# Designing a nanobody against an MmcQ/YjbR family protein

The target is an MmcQ/YjbR family DNA-binding protein from a Clostridiales bacterium.

Target sequence: MNPQEILDYCLTKPGAYLECPFGPEPICARVEGRIFAQVYPSRGWVTLKCEPVQGIIWREQYPQAVRHGYHCPLVQQPYNNTIHLDGMVENGLLLEMIRHSYNRALASLNRTARARVEKGDTAE

Starting nanobody, numbered sequentially along the chain: QVQLQESGGGLVQPGGSLRLSCAASGSVASIFATGWYRQPPGKQREWVATIFSDGETRYADSVKGRFAISRDNAKNTVYLQMNDLKPEDTAVYYCNAKDNDGDSWGQGTQVTVSS

A model of the two together, with the target as the first chain:
């Protein structure tokens, strides 16, 4: 998948929107203020959240393509990977990684915010 | 949770300098980016500068070469040195910290550049 295809998939997630908080890149996908993807189109990278054990498994399976999160502080490294979009991580798995990251962002929301996203409710 | 306290704003003449400070407390080890945003009168808030946890810095084009962002880890404080200030730099300046849970904002400090 290329960076635009990743952004398009991120936008299919309920409540997802894009923002560029640091200039032209990364392009960040957010849900209720939580960042769940950071896409670097010029570099062909995407940073995604992960459960720590699953994150280790993916880095071990793809040691060249899946690395510790770019700009990630040490205490947050277990929870973030940067995936290089070099074709080694096949598309089906990459979509799974994006879904995984999105679901972790949802889990960090309070009950009301999460319910709003999951039901697709719009504020009045 | 991260709390931010800004200081250092004020009134300055064009060509002058100010140094803004942003002191962070709470879960500061989890912060991956700290930076400054500004809201000019009657305009939307805009990004100014960022320092990442690994020390890399980035600047908006409008402030490159005039502003410098830095960090003192012992004090958990991020600084914005603003030089060669212009009337268009007049704004409320907000400190922002980003972690896995989202954004934390300071209360803002007014910078006014007036001849």
């Amino acid at each position: 998948m290329n960076p635009q295809e990743i952004l398009d998939y991120c936008l299919t997630k309920p409540g997802a929107y894009l923002e560029c908080p640091f200039g032209p890149e990364p392009i960040c996908a957010r849900v209720e203020g939580r960042i769940f993807a950071q896409v670097y189109p010029s570099r062909g990278w995407v940073t995604l959240k992960c459960e720590p054990v699953q994150g280790i498994i993916w880095r071990e399976q793809y040691p060249q393509a899946v690395r510790h999160g770019y700009h990630c502080p040490l205490v947050q490294q277990p929870y973030n990977n940067t995936i290089h979009l070099d074709g080694m991580v096949e598309n089906g798995l990459l979509l799974e990684m994006i879904r995984h990251s999105y679901n972790r962002a949802l889990a960090s929301l309070n009950r009301t915010a999460r319910a709003r996203v999951e039901k697709g409710d719009t504020a009045e | 949770q991260v709390q931010l306290q800004e200081s250092g704003g004020g009134l300055v003449q064009p060509g002058g300098s100010l140094r803004l400070s942003c002191a962070a407390s709470g879960s500061v080890a989890s912060i991956f980016a700290t930076g400054w945003y500004r809201q000019p009168p009657g305009k939307q808030r805009e990004w100014v500068a960022t320092i990442f946890s690994d020390g890399e810095t980035r600047y908006a084009d409008s402030v490159k070469g005039r502003f410098a962002i830095s960090r003192d880890n012992a004090k958990n404080t991020v600084y914005l040195q603003m030089n060669d200030l212009k009337p268009e730099d007049t704004a409320v300046y907000y400190c922002n910290a980003k972690d896995n849970d989202g954004d934390s904002w300071g209360q803002g400090t007014q910078v006014t550049v007036s001849s």

Nothing here is measured: every structure and outcome is a computed prediction.

1. The binder's Phe52, in CDR2, rests against target Phe22 and His71, while its neighbor Ser53 touches target Pro73 and hydrogen-bonds to the His71 backbone. If we swap phenylalanine 52 to histidine and serine 53 to tryptophan, does the binder become less sticky? Yes, it is predicted to be less sticky, so the starting design remains our baseline. His52 keeps both partners and adds a hydrogen bond to His71, while Trp53 spreads over target Cys72, Pro73 and Leu74. Losing the serine's hydrogen bond may outweigh these additions, though either swap could be responsible.

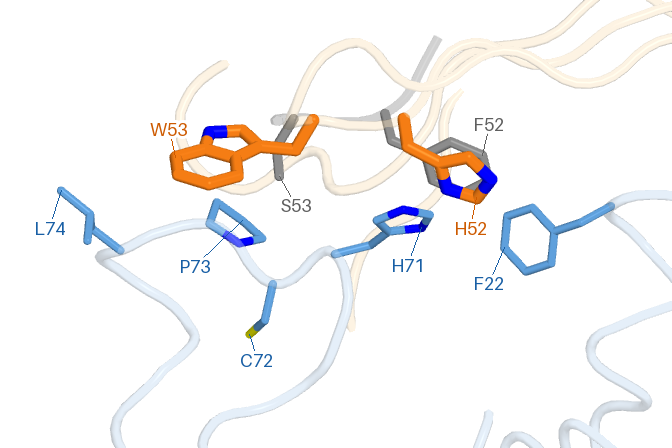
Phenylalanine 52 to histidine and serine 53 to tryptophan, with old side chains gray, new ones orange, and target Phe22 and His71 through Leu74 blue. These views use one predicted model apiece and draw its polar contacts as dashes; the description keeps to bonds found in a majority of the models.

2. In CDR3, Asn100 hydrogen-bonds to target Gln76 and, through its backbone, to target Lys49. How does binding shift, if at all, with asparagine 100 to phenylalanine? Predicted binding hardly shifts, and the baseline stands. The ring lies against target Cys72, Gln76 and Asn80, and a backbone hydrogen bond forms with target Ile35. These gains may simply offset the lost bond to Gln76.

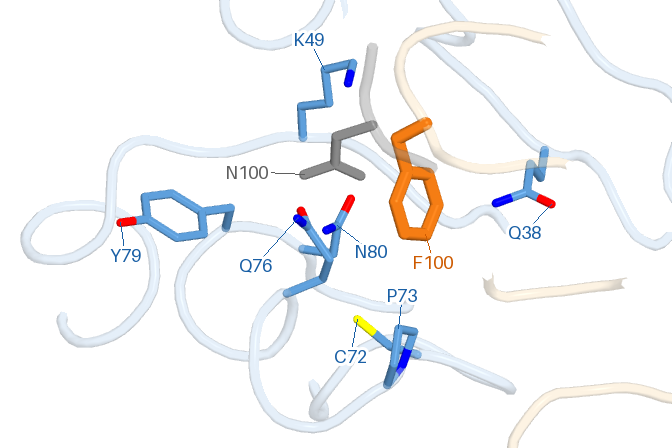
Asparagine 100 to phenylalanine, with target Lys49, Cys72, Gln76 and Asn80.

3. Ala29 in CDR1 touches target Val75, and Lys98 in CDR3 lies against target Pro21 and Phe22, close to Arg30. Do alanine 29 to aspartate and lysine 98 to threonine together give the target a stronger partner? Yes, a stronger one is predicted, and both enter the baseline. Asp29 still meets Val75, and Thr98 still meets Phe22. Removing a positive charge beside the target's arginine plausibly relieves repulsion, although this step alone cannot separate the swaps.

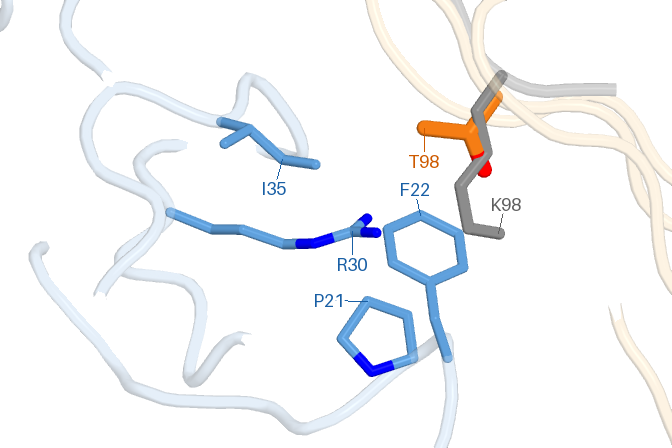
Lysine 98 to threonine, with target Pro21, Phe22, Arg30 and Ile35.

4. Phe32 in CDR1 sits among target Phe22, Gln38 and Pro73, and Asp103 in CDR3 forms a salt bridge with target Arg30. Phenylalanine 32 to leucine with aspartate 103 to glutamate: gain, loss, or wash? A large predicted loss, and neither is kept. Leu32 touches target Phe22 and His71, while Glu103 retains the bridge but lies near the target's negative Glu19. A poorer fit at 32, repulsion at 103, or both could be at work.

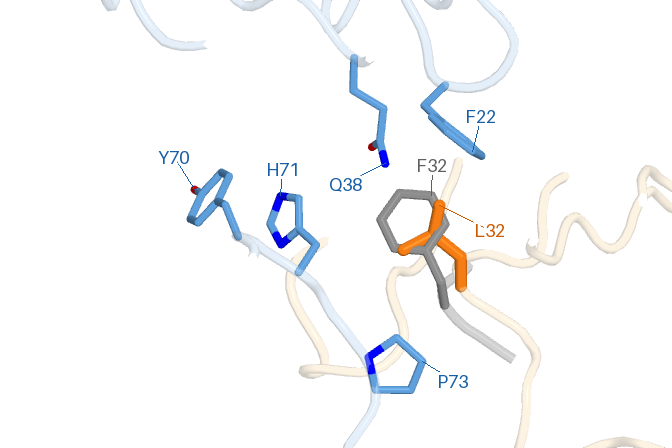
Phenylalanine 32 to leucine, with target Phe22, Gln38, His71 and Pro73.

5. Imagine a binder that differs from the baseline only by phenylalanine 32 to asparagine, giving up the ring that meets target Phe22, Gln38 and Pro73. How would its affinity compare? Its computed affinity is far lower, so Phe32 stays. Asn32 merely grazes target His71, Pro73 and Gln76 and loses Phe22. A short polar side chain is probably a poor match for this largely nonpolar patch.

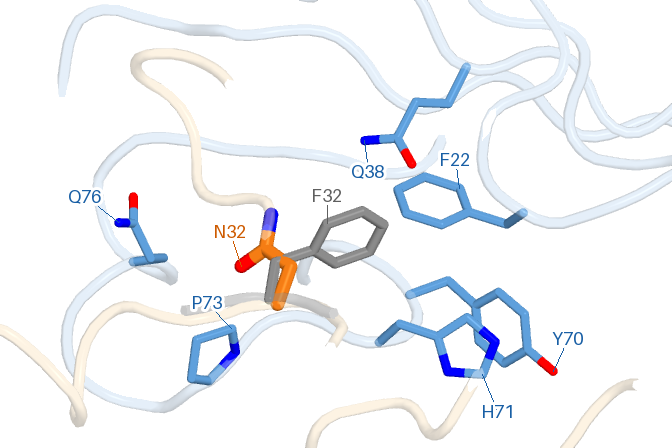
Phenylalanine 32 to asparagine, with target Phe22, Gln38, His71, Pro73 and Gln76.

6. The binder's Asp29 leans on target Val75. Does turning it back, aspartate 29 to alanine, raise binding? It doesn't; predicted binding is flat, and Asp29 remains. Alanine makes the same contact with Val75. Since this variant differs from the start only by Thr98, the gain in step 3 appears to come from replacing the lysine.

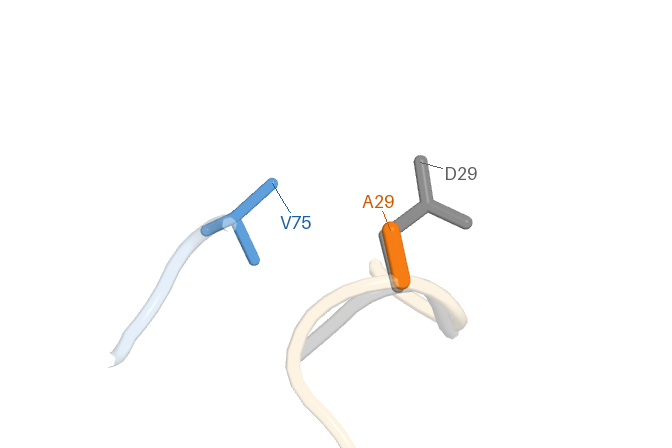
Aspartate 29 to alanine, beside target Val75.

7. Back in CDR2, Phe52 contacts target Phe22 and His71. With phenylalanine 52 to tyrosine, does the binder become less sticky? Yes, the prediction is a less sticky binder, and the swap is dropped. Tyr52 keeps both partners, though binder Ser30 loses its contact with target Gln76. The added hydroxyl may be awkward to accommodate, but the contacts offer no clear explanation.

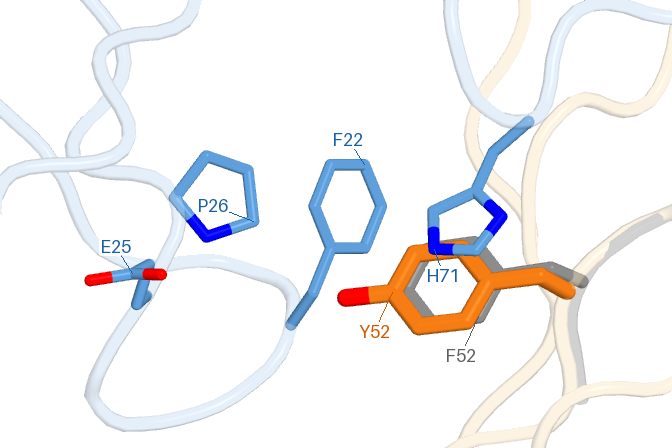
Phenylalanine 52 to tyrosine, with target Phe22, Glu25, Pro26 and His71.

8. Ala33 in CDR1 sits against target Phe22. Which way, if any, does binding shift with alanine 33 to glycine? Modelled binding shifts upward, and Gly33 joins the baseline. Glycine itself scarcely reaches Phe22, but binder Thr50 now hydrogen-bonds to that residue's backbone, binder Trp47 meets target Pro24, and binder Thr98 meets target Pro21. Some contacts go, including the bond from binder Arg58 to the backbone of target Glu25. Removing the methyl group likely lets the target's Phe22 loop settle closer.

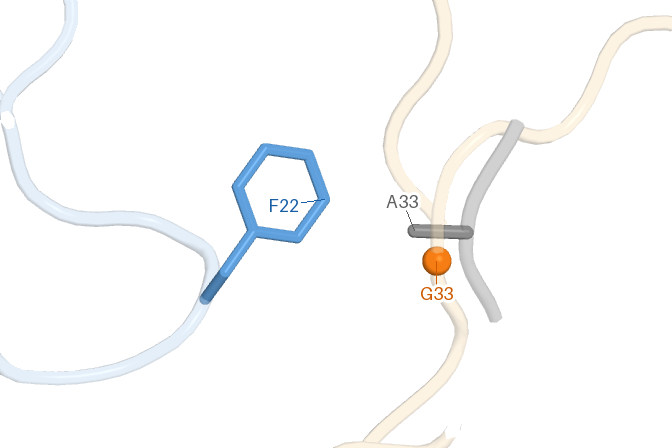
Alanine 33 to glycine, beside target Phe22.

9. With no side chain, the binder's Gly33 only brushes target Phe22. Does glycine 33 to asparagine give the target a stronger partner? No, a far weaker one is predicted, and glycine stays. Asn33 does contact Phe22, but binder Phe32 loses its hold there, and the contacts just gained by Trp47 and Thr50 disappear. The side chain seems to occupy room that the target loop needs.

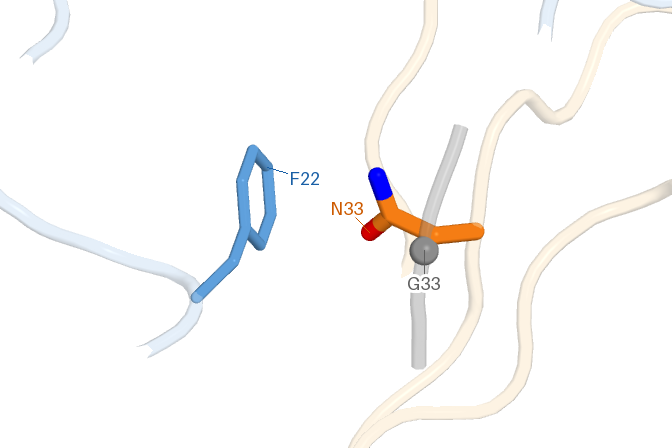
Glycine 33 to asparagine, beside target Phe22.

10. Glu56 in CDR2 hydrogen-bonds to target Tyr70 and lies along His71. Is glutamate 56 to methionine a gain, a loss, or a wash? A predicted wash, which leaves the baseline alone. Met56 keeps the His71 contact without the hydrogen bond. That bond may be worth little, as often happens when water can satisfy the same groups.

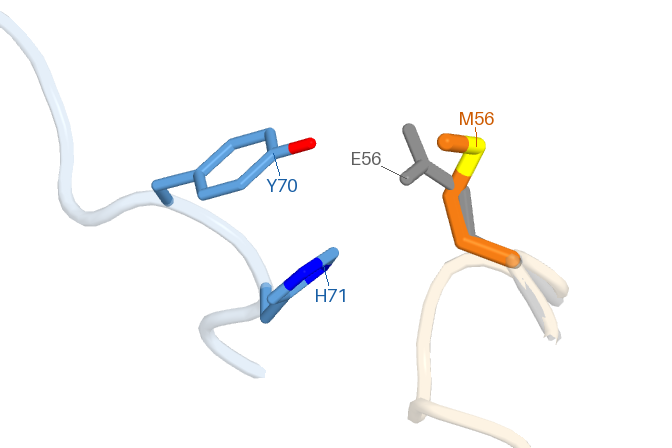
Glutamate 56 to methionine, with target Tyr70 and His71.

11. Asp101 in CDR3 rests against target Arg34, holding it with a salt bridge and a backbone hydrogen bond. Suppose we change only aspartate 101 to leucine: how would affinity compare? Expected affinity is roughly unchanged, and Asp101 is retained. Leu101 keeps the backbone bond and still lies against the arginine. Either the salt bridge adds little, or nonpolar contact makes up for it.

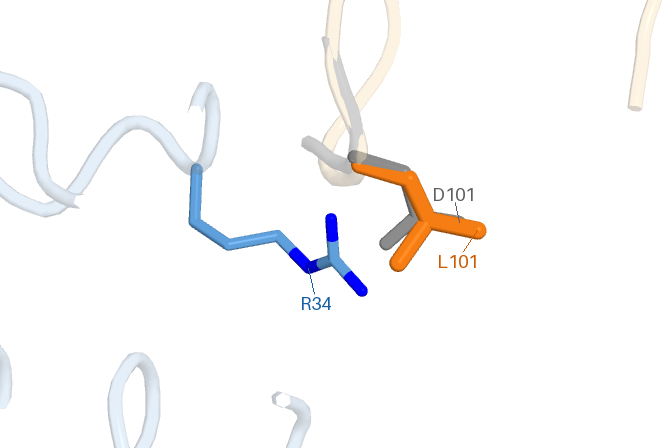
Aspartate 101 to leucine, beside target Arg34.

12. Ser30 in CDR1 now only skims target Pro73, Val75 and Gln76. Does serine 30 to alanine raise binding? It doesn't; computed binding stays about level, so serine remains. Ala30 makes firmer contact with Gln76, but apparently neither this contact nor the serine hydroxyl matters much.

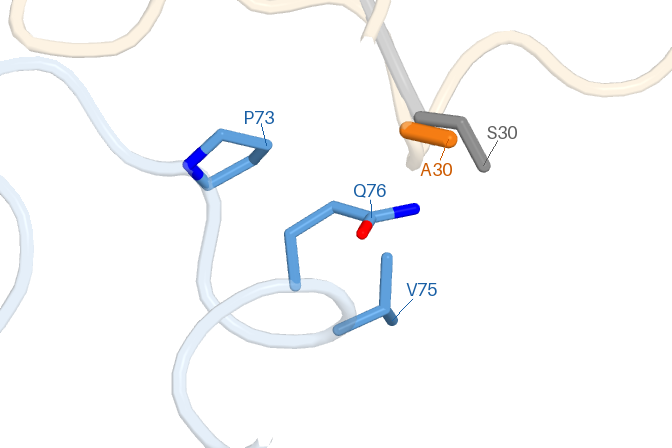
Serine 30 to alanine, with target Pro73, Val75 and Gln76.

13. Binder Ser30 has just that light contact with target Pro73, Val75 and Gln76, as binder Gly33 has with target Phe22. Do serine 30 to tryptophan and glycine 33 to phenylalanine make the binder less sticky? Yes, far less sticky in the prediction, and both are discarded. Trp30 covers target Val75, Gln76 and Tyr79, and Phe33 meets target Phe22 and Gln38. Yet binder Phe32, Trp47 and Thr50 lose the same loop contacts as in step 9. That suggests crowding at 33, though the tryptophan's share is unknown.

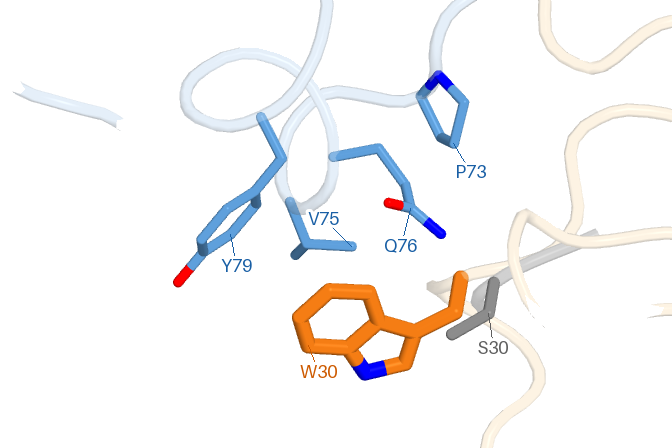
Serine 30 to tryptophan, with target Pro73, Val75, Gln76 and Tyr79.

14. Return to the binder's Asp101, paired with target Arg34. How does binding shift, if at all, with aspartate 101 to tryptophan? It is predicted to shift downward, and the baseline holds. Trp101 keeps the backbone bond and the contact with Arg34 but has no salt bridge. Leucine gives up that bridge without penalty, so the bulk or shape of the indole is the likelier cause.

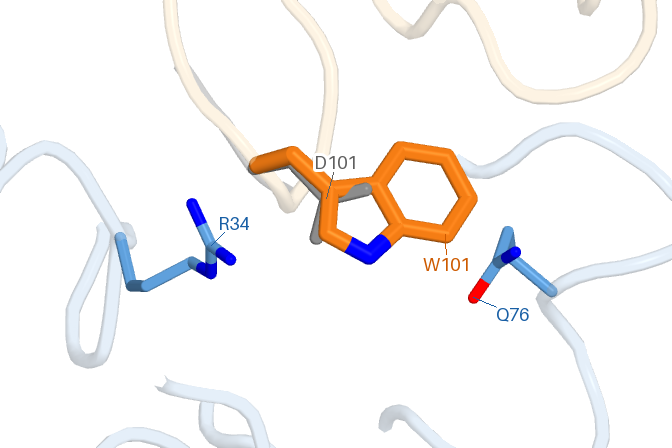
Aspartate 101 to tryptophan, with target Arg34 and Gln76.

15. The binder's Asn100 now touches target Lys49, hydrogen-bonds to Gln76, and pairs backbone to backbone with target Ile35. Does asparagine 100 to glutamine give the target a stronger partner? No, an equivalent one is predicted, so asparagine stays. Gln100 preserves both bonds and adds one to Lys49. With phenylalanine also tolerated earlier, this position may contribute mainly through its backbone.

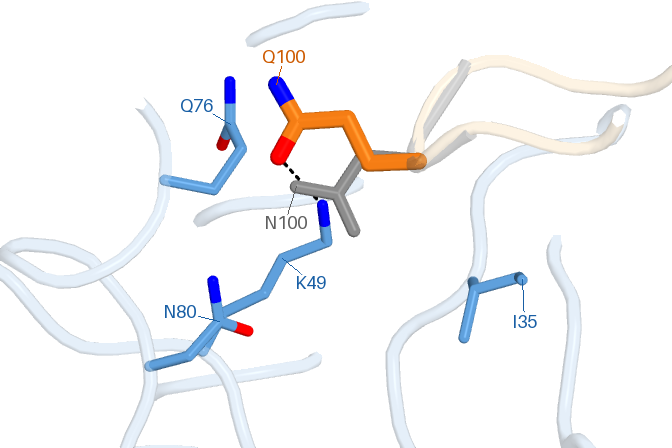
Asparagine 100 to glutamine, with target Ile35, Lys49, Gln76 and Asn80.

16. In the current baseline, binder Phe32 contacts target Phe22, Cys72, Pro73 and Gln76. Phenylalanine 32 to isoleucine: gain, loss, or wash? A predicted gain, and Ile32 is carried forward. It keeps close contact only with Phe22, while binder Phe52 gains target Pro26 and binder Asn100 loses its bond to Gln76. These contacts alone do not explain the improvement, but a compact, beta-branched side chain may fit the loop better. Leucine in step 4 is no clean comparison, since it comes with Glu103 and Ala33 in the binder.

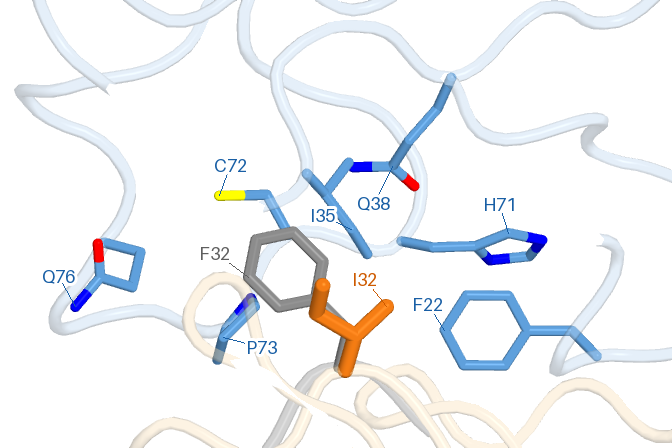
Phenylalanine 32 to isoleucine, with target Phe22, Cys72, Pro73 and Gln76.

17. The binder's Thr98 nestles against target Pro21 and Phe22. Picture a version differing only by threonine 98 to valine: how would its affinity compare? Modelled affinity is comparable, and threonine stays. Val98 keeps both contacts, although binder Thr50 loses its bond to the Phe22 backbone. The two side chains have similar shapes and no charge, which probably matters more here than the hydroxyl.

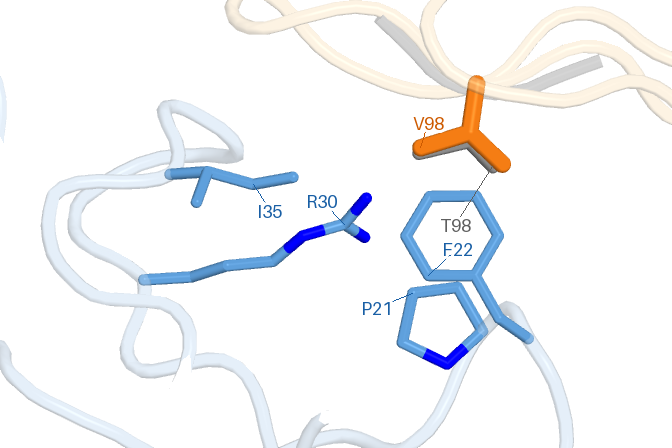
Threonine 98 to valine, with target Pro21, Phe22, Arg30 and Ile35.

The best design is the baseline from step 16, predicted to bind far better than the start. It carries alanine 29 to aspartate, phenylalanine 32 to isoleucine, alanine 33 to glycine and lysine 98 to threonine.

Final sequence: QVQLQESGGGLVQPGGSLRLSCAASGSVDSIIGTGWYRQPPGKQREWVATIFSDGETRYADSVKGRFAISRDNAKNTVYLQMNDLKPEDTAVYYCNATDNDGDSWGQGTQVTVSS

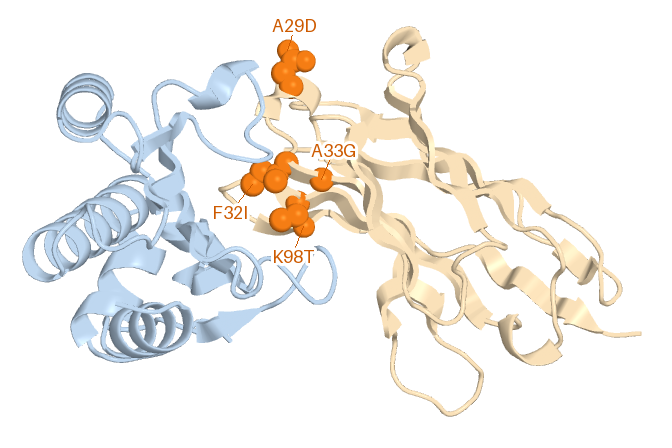
The whole final complex, with the target pale blue, the binder pale orange, and side chains that differ from the start as orange spheres.

So what does this target want from a binder? The predictions favor a close fit around its Phe22 loop, supplied by binder Ile32, Thr50, Phe52 and Thr98 together with framework Tyr37 and Trp47. They favor glycine at 33 to leave room, a hydrophobic side chain at 32 with isoleucine the best tried, phenylalanine at 52, and a small uncharged residue at 98.

Around that center, the best model keeps binder Ser53 and Asp54 bonded to target His71, binder Asp103 paired with target Arg30, and the CDR3 backbone bonded to target Arg34 and Ile35, though no step isolates the worth of these bonds. Binder positions 29, 30, 56 and 100 tolerate the single swaps tried, and 101 accepts leucine. The predictions argue against larger side chains at 33, a small polar residue at 32, tyrosine at 52, tryptophan at 101, and a lysine at 98 beside the target's Arg30.